User: What chemical problem does this site on a bacterial L,D-TPase catalytic domain-containing protein pose for a binder?

Reply: It mixes exposed aromatic rings with charged side chains and free backbone groups, spread over strands, loops and short helical stretches. A binder has to cover the greasy patches while leaving nearby polar groups a partner or access to water. All structures and binding changes here are computed, and none has been checked by measurement.

User: These are the target and the starting design, a 91-residue minibinder that serves as the first baseline.

Target: MKILIIFYLLLISSISYADNSIDIIVVNKSERILYVVKNDKIIKKYEIALGLNPTGHKKKEGDKKTPEGYYFIDGKNSNSKYFLSLHTSYPNFHDKQVSVKNNVNPGEHIAIHGLPSISILSQHLYSKGVDWTDGCIALNNSDMQELWDLTEEGTQIIIKP

Starting design: DSSDYFEEFLEAYLREGLINEEEFRRFLESYKENSKERKKEVNALLKQFQAVAKDKSLSPEERKREKRRLKMAIDRVYDEMLPEELLRVFQ

Predicted complex (target, then binder):
């Protein structure tokens, strides 16, 4: 216990010296809004597009659903075909247990990302407020750049219906 | 922030008719009971994940291995916080 507490405090102290990051990302699927929270305050709101089948929790690869539940950002990619990408931890432990029980592949690589510059269709659909992804969360590129700059790996994300 | 938005998560499911009011109250109470110490544990693991992600002294393979280990631990703690009956709604 004492050793874990000391180790934990040292890690927090190290992070605090360089930490400009936000506390949590909250996605409200029904509103199509992504909220950025820092110091218990919403500091940004972004419009988003979801998967083509946006209602309900993602259960398997190919269902075009956007996940619901508790995740965190486990990777950042500046070389994405979708401009910039924040990779989520989907599938989590529960998602994997359900997928094994149902004998399905839960899917992988659910991210928050921008719009591909070479896809005029995706940019048009986004501008009309149409969900167009395979399950990821899409933002326009100016919002995605801002979110990417605010977000570090390990940032919590909750995705609400 | 002591809130992790679980009540708001359940309210959305109540609004959609995926759970009823009795289930809402029961799941919220169970979550509050299950999450008292586990919130601290998950926050500690997330900070460790952030530290590993930034640690330039780790090789790429070591960083990937440690991130995977921490992800499994974080996901397990999240799962332990959730009421078992609520998990059936996701099935």
């Amino acid at each position: 216990m004492k050793i874990l507490i000391i180790f934990y405090l040292l890690l927090i102290s190290s992070i605090s010296y360089a930490d400009n990051s936000i506390d949590i990302i909250v996605v409200n699927k029904s509103e199509r809004i992504l909220y950025v929270v820092k110091n218990d305050k919403i500091i940004k709101k972004y419009e988003i597009a979801l998967g083509l089948n946006p209602t309900g929790h993602k259960k398997k690869e190919g269902d075009k659903k956007t996940p619901e539940g508790y995740y965190f950002i486990d990777g950042k990619n500046s070389n994405s075909k979708y401009f910039l990408s924040l990779h989520t931890s989907y599938p989590n432990f529960h998602d994997k247990q359900v997928s094994v029980k149902n004998n399905v592949n839960p899917g992988e690589h659910i991210a928050i990302h921008g719009l591909p510059s070479i896809s005029i269709l995706s940019q048009h659909l986004y501008s009309k407020g149409v969900d167009w992804t395979d399950g990821c969360i899409a933002l326009n590129n100016s919002d995605m750049q801002e979110l990417w700059d605010l977000t570090e790996e390990g940032t919590q994300i909750i995705i609400k219906p | 922030d002591s809130s992790d938005y679980f009540e708001e998560f359940l309210e959305a499911y109540l609004r959609e008719g995926l759970i009823n009011e009795e289930e809402f109250r029961r799941f919220l109470e169970s979550y509050k009971e299950n999450s008292k110490e586990r919130k601290k544990e998950v926050n500690a693991l997330l900070k460790q994940f952030q530290a590993v992600a930034k640690d330039k002294s780790l090789s790429p393979e070591e960083r990937k291995r440690e991130k995977r280990r921490l992800k499994m631990a974080i996901d397990r703690v999240y799962d332990e916080m959730l009421p078992e009956e609520l998990l059936r709604v996701f099935q």

What happens with E to Q at position 11, in the binder's first helix?

Reply: Predicted affinity is lower, so the baseline stays. E11 has no lasting contact with the target, and the variant cannot be placed with confidence. The contacts do not explain why removing this charge matters.

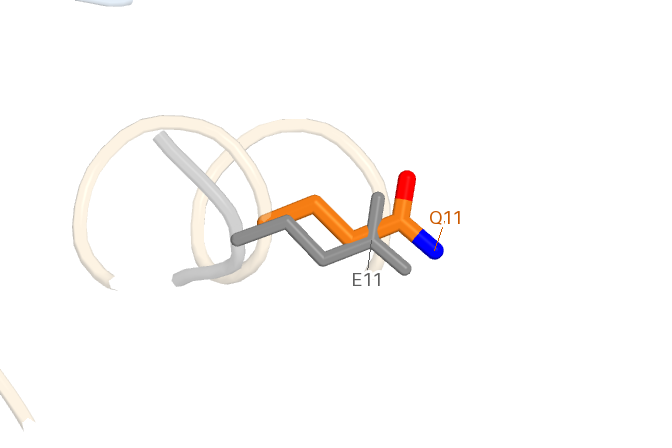
E to Q at position 11, with the old side chain gray and the new one orange; target residues, blue in these close-ups, are too distant to appear. The close-ups each come from a single predicted structure, whose polar contacts are dashed; the description keeps to bonds found in a majority of the models.

User: What about Y to D at position 31, in helix 2, with R to K at position 76, in helix 3?

Reply: The pair scores below the baseline and is dropped. Binder Y31 grazes target Y70, and binder R76 rests against target F93. Both replacements offer less surface to an aromatic ring, but the variant's pose is uncertain and either could be responsible.

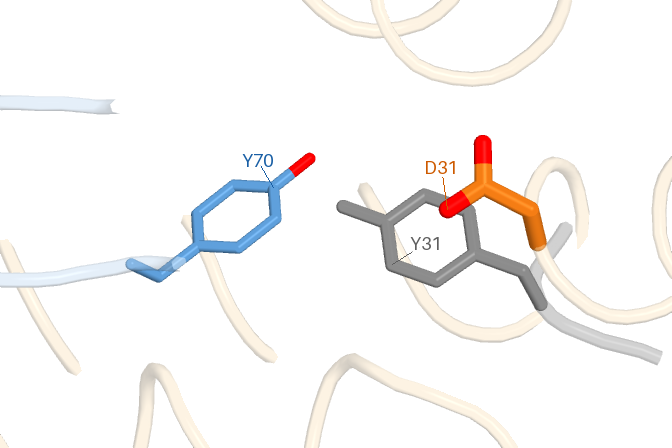
Y to D at position 31 near target Y70, with the variant overlaid on the baseline pose.

User: And V to L at position 42, in helix 2?

Reply: This is predicted to bind better and becomes the baseline. The valine has no steady contact, while the longer leucine just reaches target Q156. The pose shifts, and binder Y78 gains a hydrogen bond to the backbone of target Y71. That resettling may matter more than the leucine's own light touch.

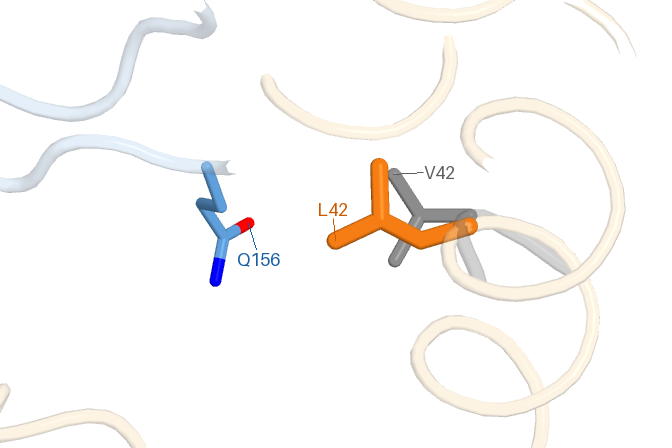
V to L at position 42 beside target Q156.

User: The next step combines D to M at position 4, Y to K at position 5 and K to L at position 71. How does it fare?

Reply: It is strongly disfavored by the calculation and is not kept. In the baseline, binder D4 makes a backbone hydrogen bond to target Y70, and binder Y5 lies against target V26. From helix 3, binder K71 packs against target F72 and S89 and hydrogen-bonds to the backbone of S89 and P91. Leucine's side chain cannot make such bonds, though with several changes and no reliable pose the cause stays open.

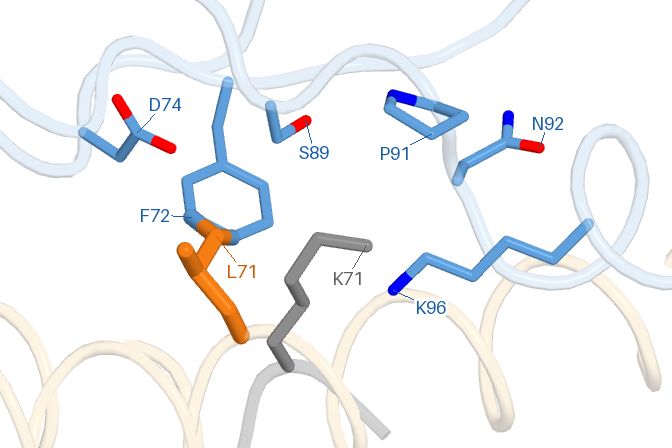
K to L at position 71 among target F72, D74, S89, P91, N92 and K96.

User: What of E to D at position 8 with K to R at position 47?

Reply: The variant is expected to be a stronger binder, and both changes carry forward. In helix 1, the shorter D8 keeps the salt bridge to target K160 and now also packs against it. Position 47, in helix 2, has no steady contact before or after. The snugger ion pair is a plausible reason, but it is not tested alone.

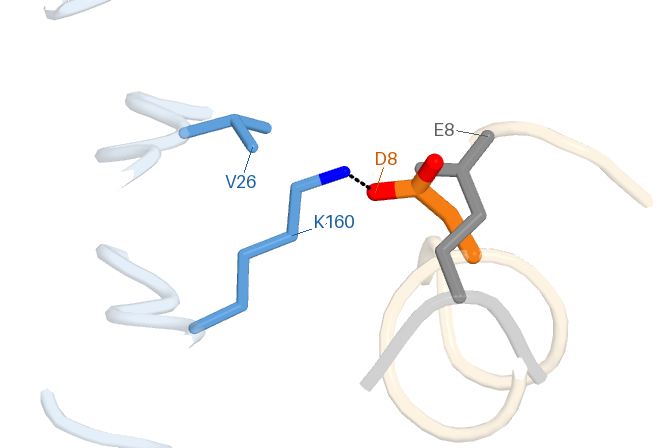
E to D at position 8 near target V26 and K160.

User: How about L to I at position 46, in helix 2?

Reply: Predicted affinity is far lower, and leucine stays. Binder L46 sits against target F72 and Q156, whereas the isoleucine variant finds no dependable pose. Isoleucine is equally greasy but branches nearer the backbone, so shape probably matters here.

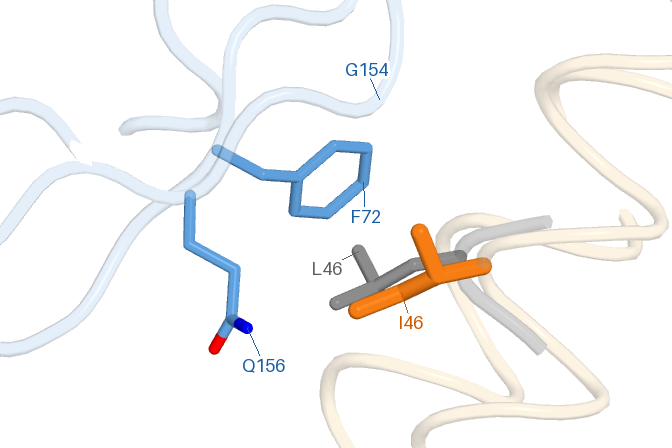
L to I at position 46 beside target F72, G154 and Q156.

User: And E to A at position 16 with K to R at position 71?

Reply: Together they score far below the baseline and are set aside. Binder E16, in helix 1, only brushes target P161, while binder K71 holds its backbone hydrogen bonds to target S89 and P91. The new pose is uncertain, and this step cannot separate the changes.

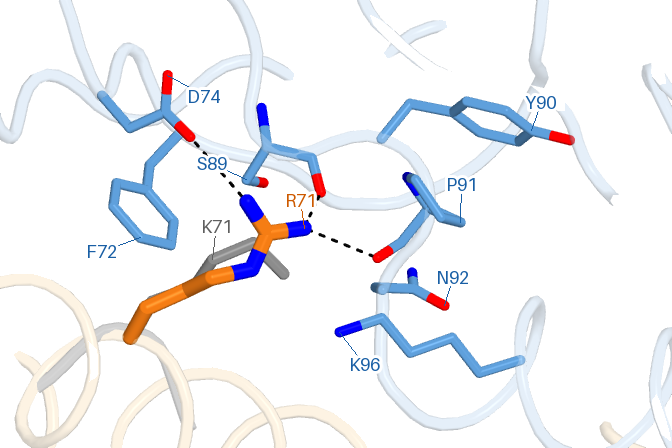
K to R at position 71 among target F72, D74, S89, Y90, P91, N92 and K96.

User: What comes of A to L at position 12, E to P at position 16 and K to F at position 67?

Reply: This design is predicted to bind much worse, so the baseline stands. Binder A12 fits against target P161, where leucine might crowd, and proline at 16 could disturb helix 1. Phenylalanine cannot replace the salt bridge from binder K67, in helix 3, to target E153. Without a trustworthy pose, each remains a suspect.

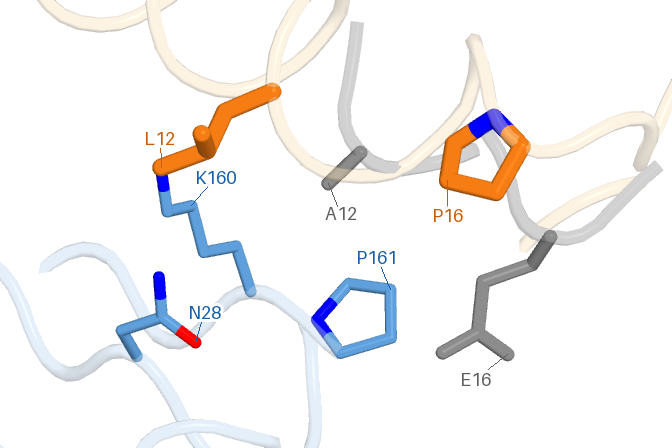
A to L at position 12 and E to P at position 16 near target N28, K160 and P161, overlaid on the baseline pose.

User: What does K to R at position 71 do alone?

Reply: It scores far below the baseline, again with no reliable pose, and is discarded. This change suffices for a large loss even though the positive charge remains. Lysine's compact tip probably fits the backbone oxygens of target S89 and P91 in a way that arginine's broad, flat group cannot.

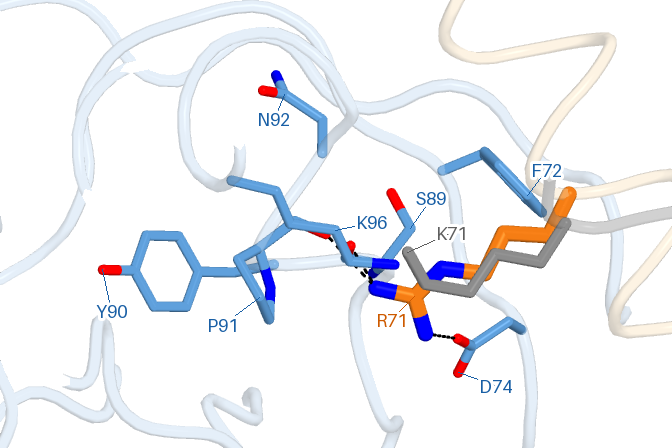
K to R at position 71, with target F72, D74, S89, Y90, P91, N92 and K96 around it.

User: And D to Y at position 79, in helix 3?

Reply: The calculation favors it, making it the new baseline. The aspartate packs only against target F93. Tyrosine covers target F93, H94 and Q97 and hydrogen-bonds to Q97, although binder Q50 loses contact with target E152. A ring likely suits this aromatic patch better than a small charged group.

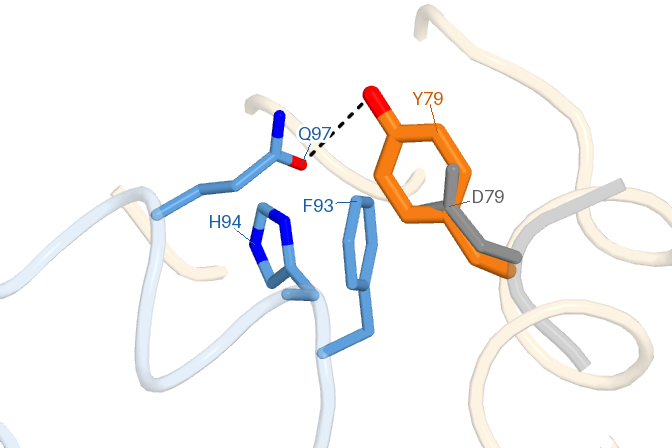
D to Y at position 79 beside target F93, H94 and Q97.

User: What about N to T at position 20, Q to H at position 50 and L to M at position 82?

Reply: Predicted affinity is much higher, and all three join the baseline. In helix 2, binder Q50 lies against target G154, whereas H50 packs against target E152 and hydrogen-bonds to the backbone of E153. Of the loop positions, 20 has no steady contact either way, and 82 stays against target Y70. The histidine offers the clearest explanation, but its share is not isolated.

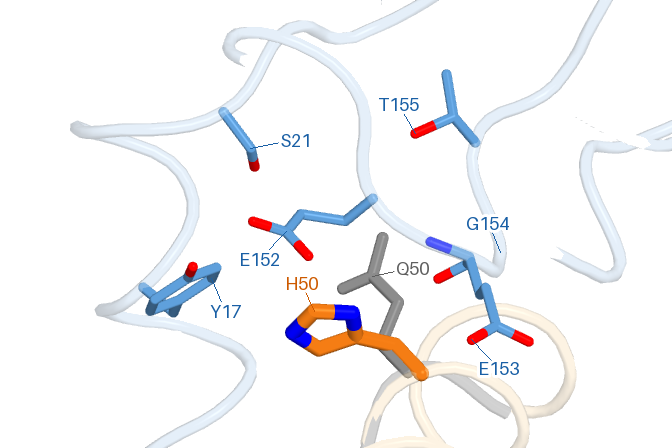
Q to H at position 50 near target Y17, S21, E152, E153, G154 and T155.

User: How do Y to F at position 13 and F to Y at position 49 fare together?

Reply: The result is expected to be a much weaker binder and is not kept. Without its hydroxyl, binder position 13 loses the hydrogen bond to target E68, along with its packing on P161. Binder Y49 keeps the contacts with target F72, D74 and E153, adding G154 and a hydrogen bond to the D74 backbone. The loss at 13 may outweigh these additions, or the new hydroxyl may carry its own cost.

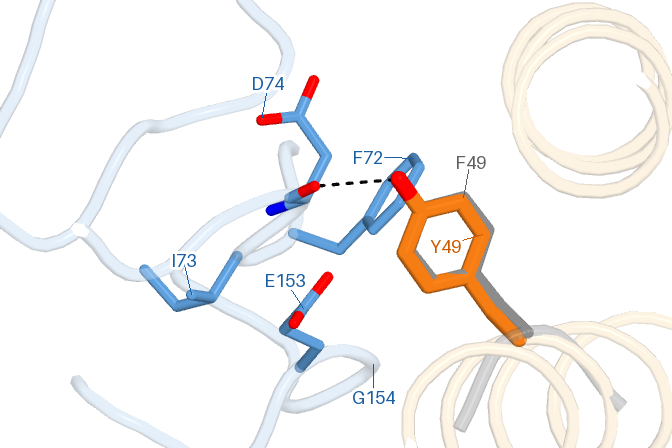
F to Y at position 49 beside target F72, I73, D74, E153 and G154.

User: And E to K at position 41 with D to N at position 75?

Reply: This pair is heavily disfavored by the calculation, leaving the baseline as it is. Binder E41, in helix 2, has no steady contact, while D75, in helix 3, rests against target N92 and F93. The variant has no dependable pose to show what changes.

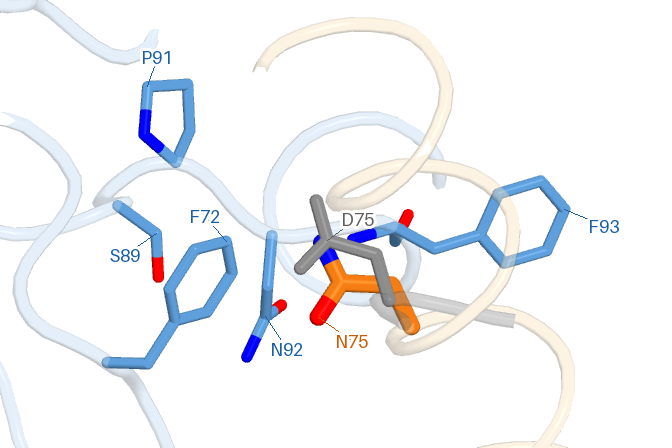
D to N at position 75 near target F72, S89, P91, N92 and F93, overlaid on the baseline pose.

User: What if D to N at position 75 comes with D to S at position 1?

Reply: That is predicted to bind far worse and is dropped. Binder position 1 only skims the target either way. N75 keeps target N92 but loses F93, and binder K71 trades its backbone hydrogen bonds to target S89 and P91 for a salt bridge with target D74. The charge on binder D75 may help aim that lysine, though position 75 is never changed alone.

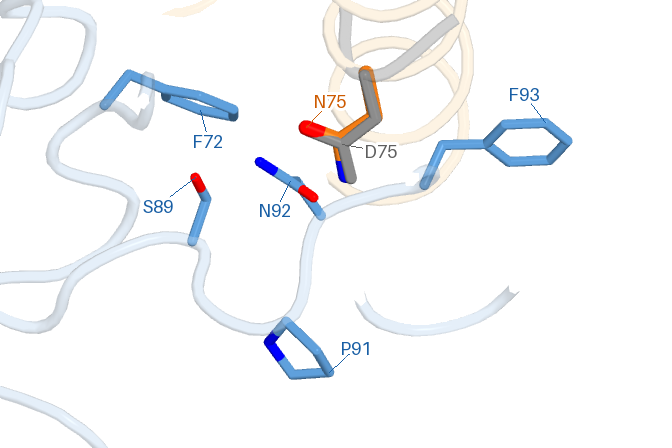
D to N at position 75 among target F72, S89, P91, N92 and F93.

User: What about A to P at position 51, D to A at position 75 and Q to E at position 91?

Reply: The variant scores far below the baseline and is not adopted. Binder A51 has no steady contact, but proline could kink helix 2. Alanine removes the charge at 75, and glutamate alters the terminal residue that hydrogen-bonds to target K59 and K101. The pose is too uncertain to assign blame.

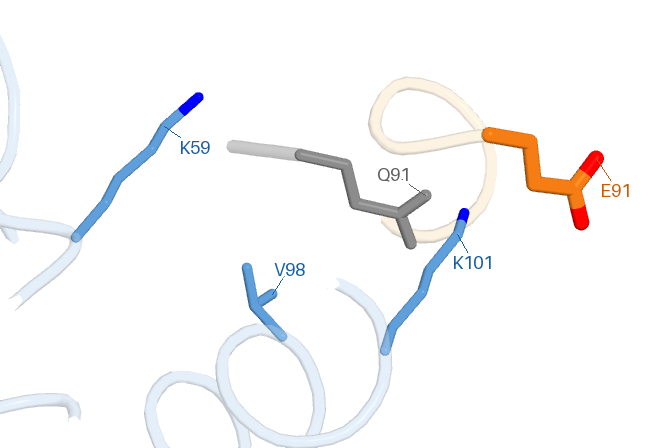
Q to E at position 91 near target K59, V98 and K101, overlaid on the baseline pose.

User: Which design comes out best?

Reply: The one carrying D8, T20, L42, R47, H50, Y79 and M82. It is predicted to bind far better than the start, with a confidently modelled interface.

Final design: DSSDYFEDFLEAYLREGLITEEEFRRFLESYKENSKERKKELNALLRQFHAVAKDKSLSPEERKREKRRLKMAIDRVYYEMMPEELLRVFQ

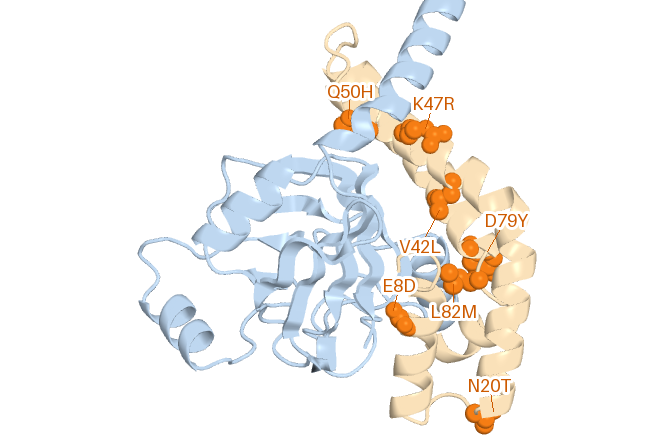
The final complex, with the target pale blue, the binder pale orange and side chains that differ from the start as orange spheres.

User: So what does this target want from a binder?

Reply: The predictions favor nonpolar cover for its rings, edged with well-placed hydrogen bonds. Binder L46, F49 and I74 surround target F72, while binder F6, F9, Y78 and M82 cover target Y70. Tyrosine at binder position 79 suits target F93 and H94. The clearest shape preferences are leucine at 46 and lysine at 71, where it reaches the target backbone.

With less certainty, since these come from combined changes, the predictions favor binder H50 by target E152 and E153, binder Y13 with its hydroxyl toward target E68, and an aspartate at 75. They argue against isoleucine at 46, arginine at 71 and glutamine at 11, and suggest caution with prolines in helices or a neutral residue at 75.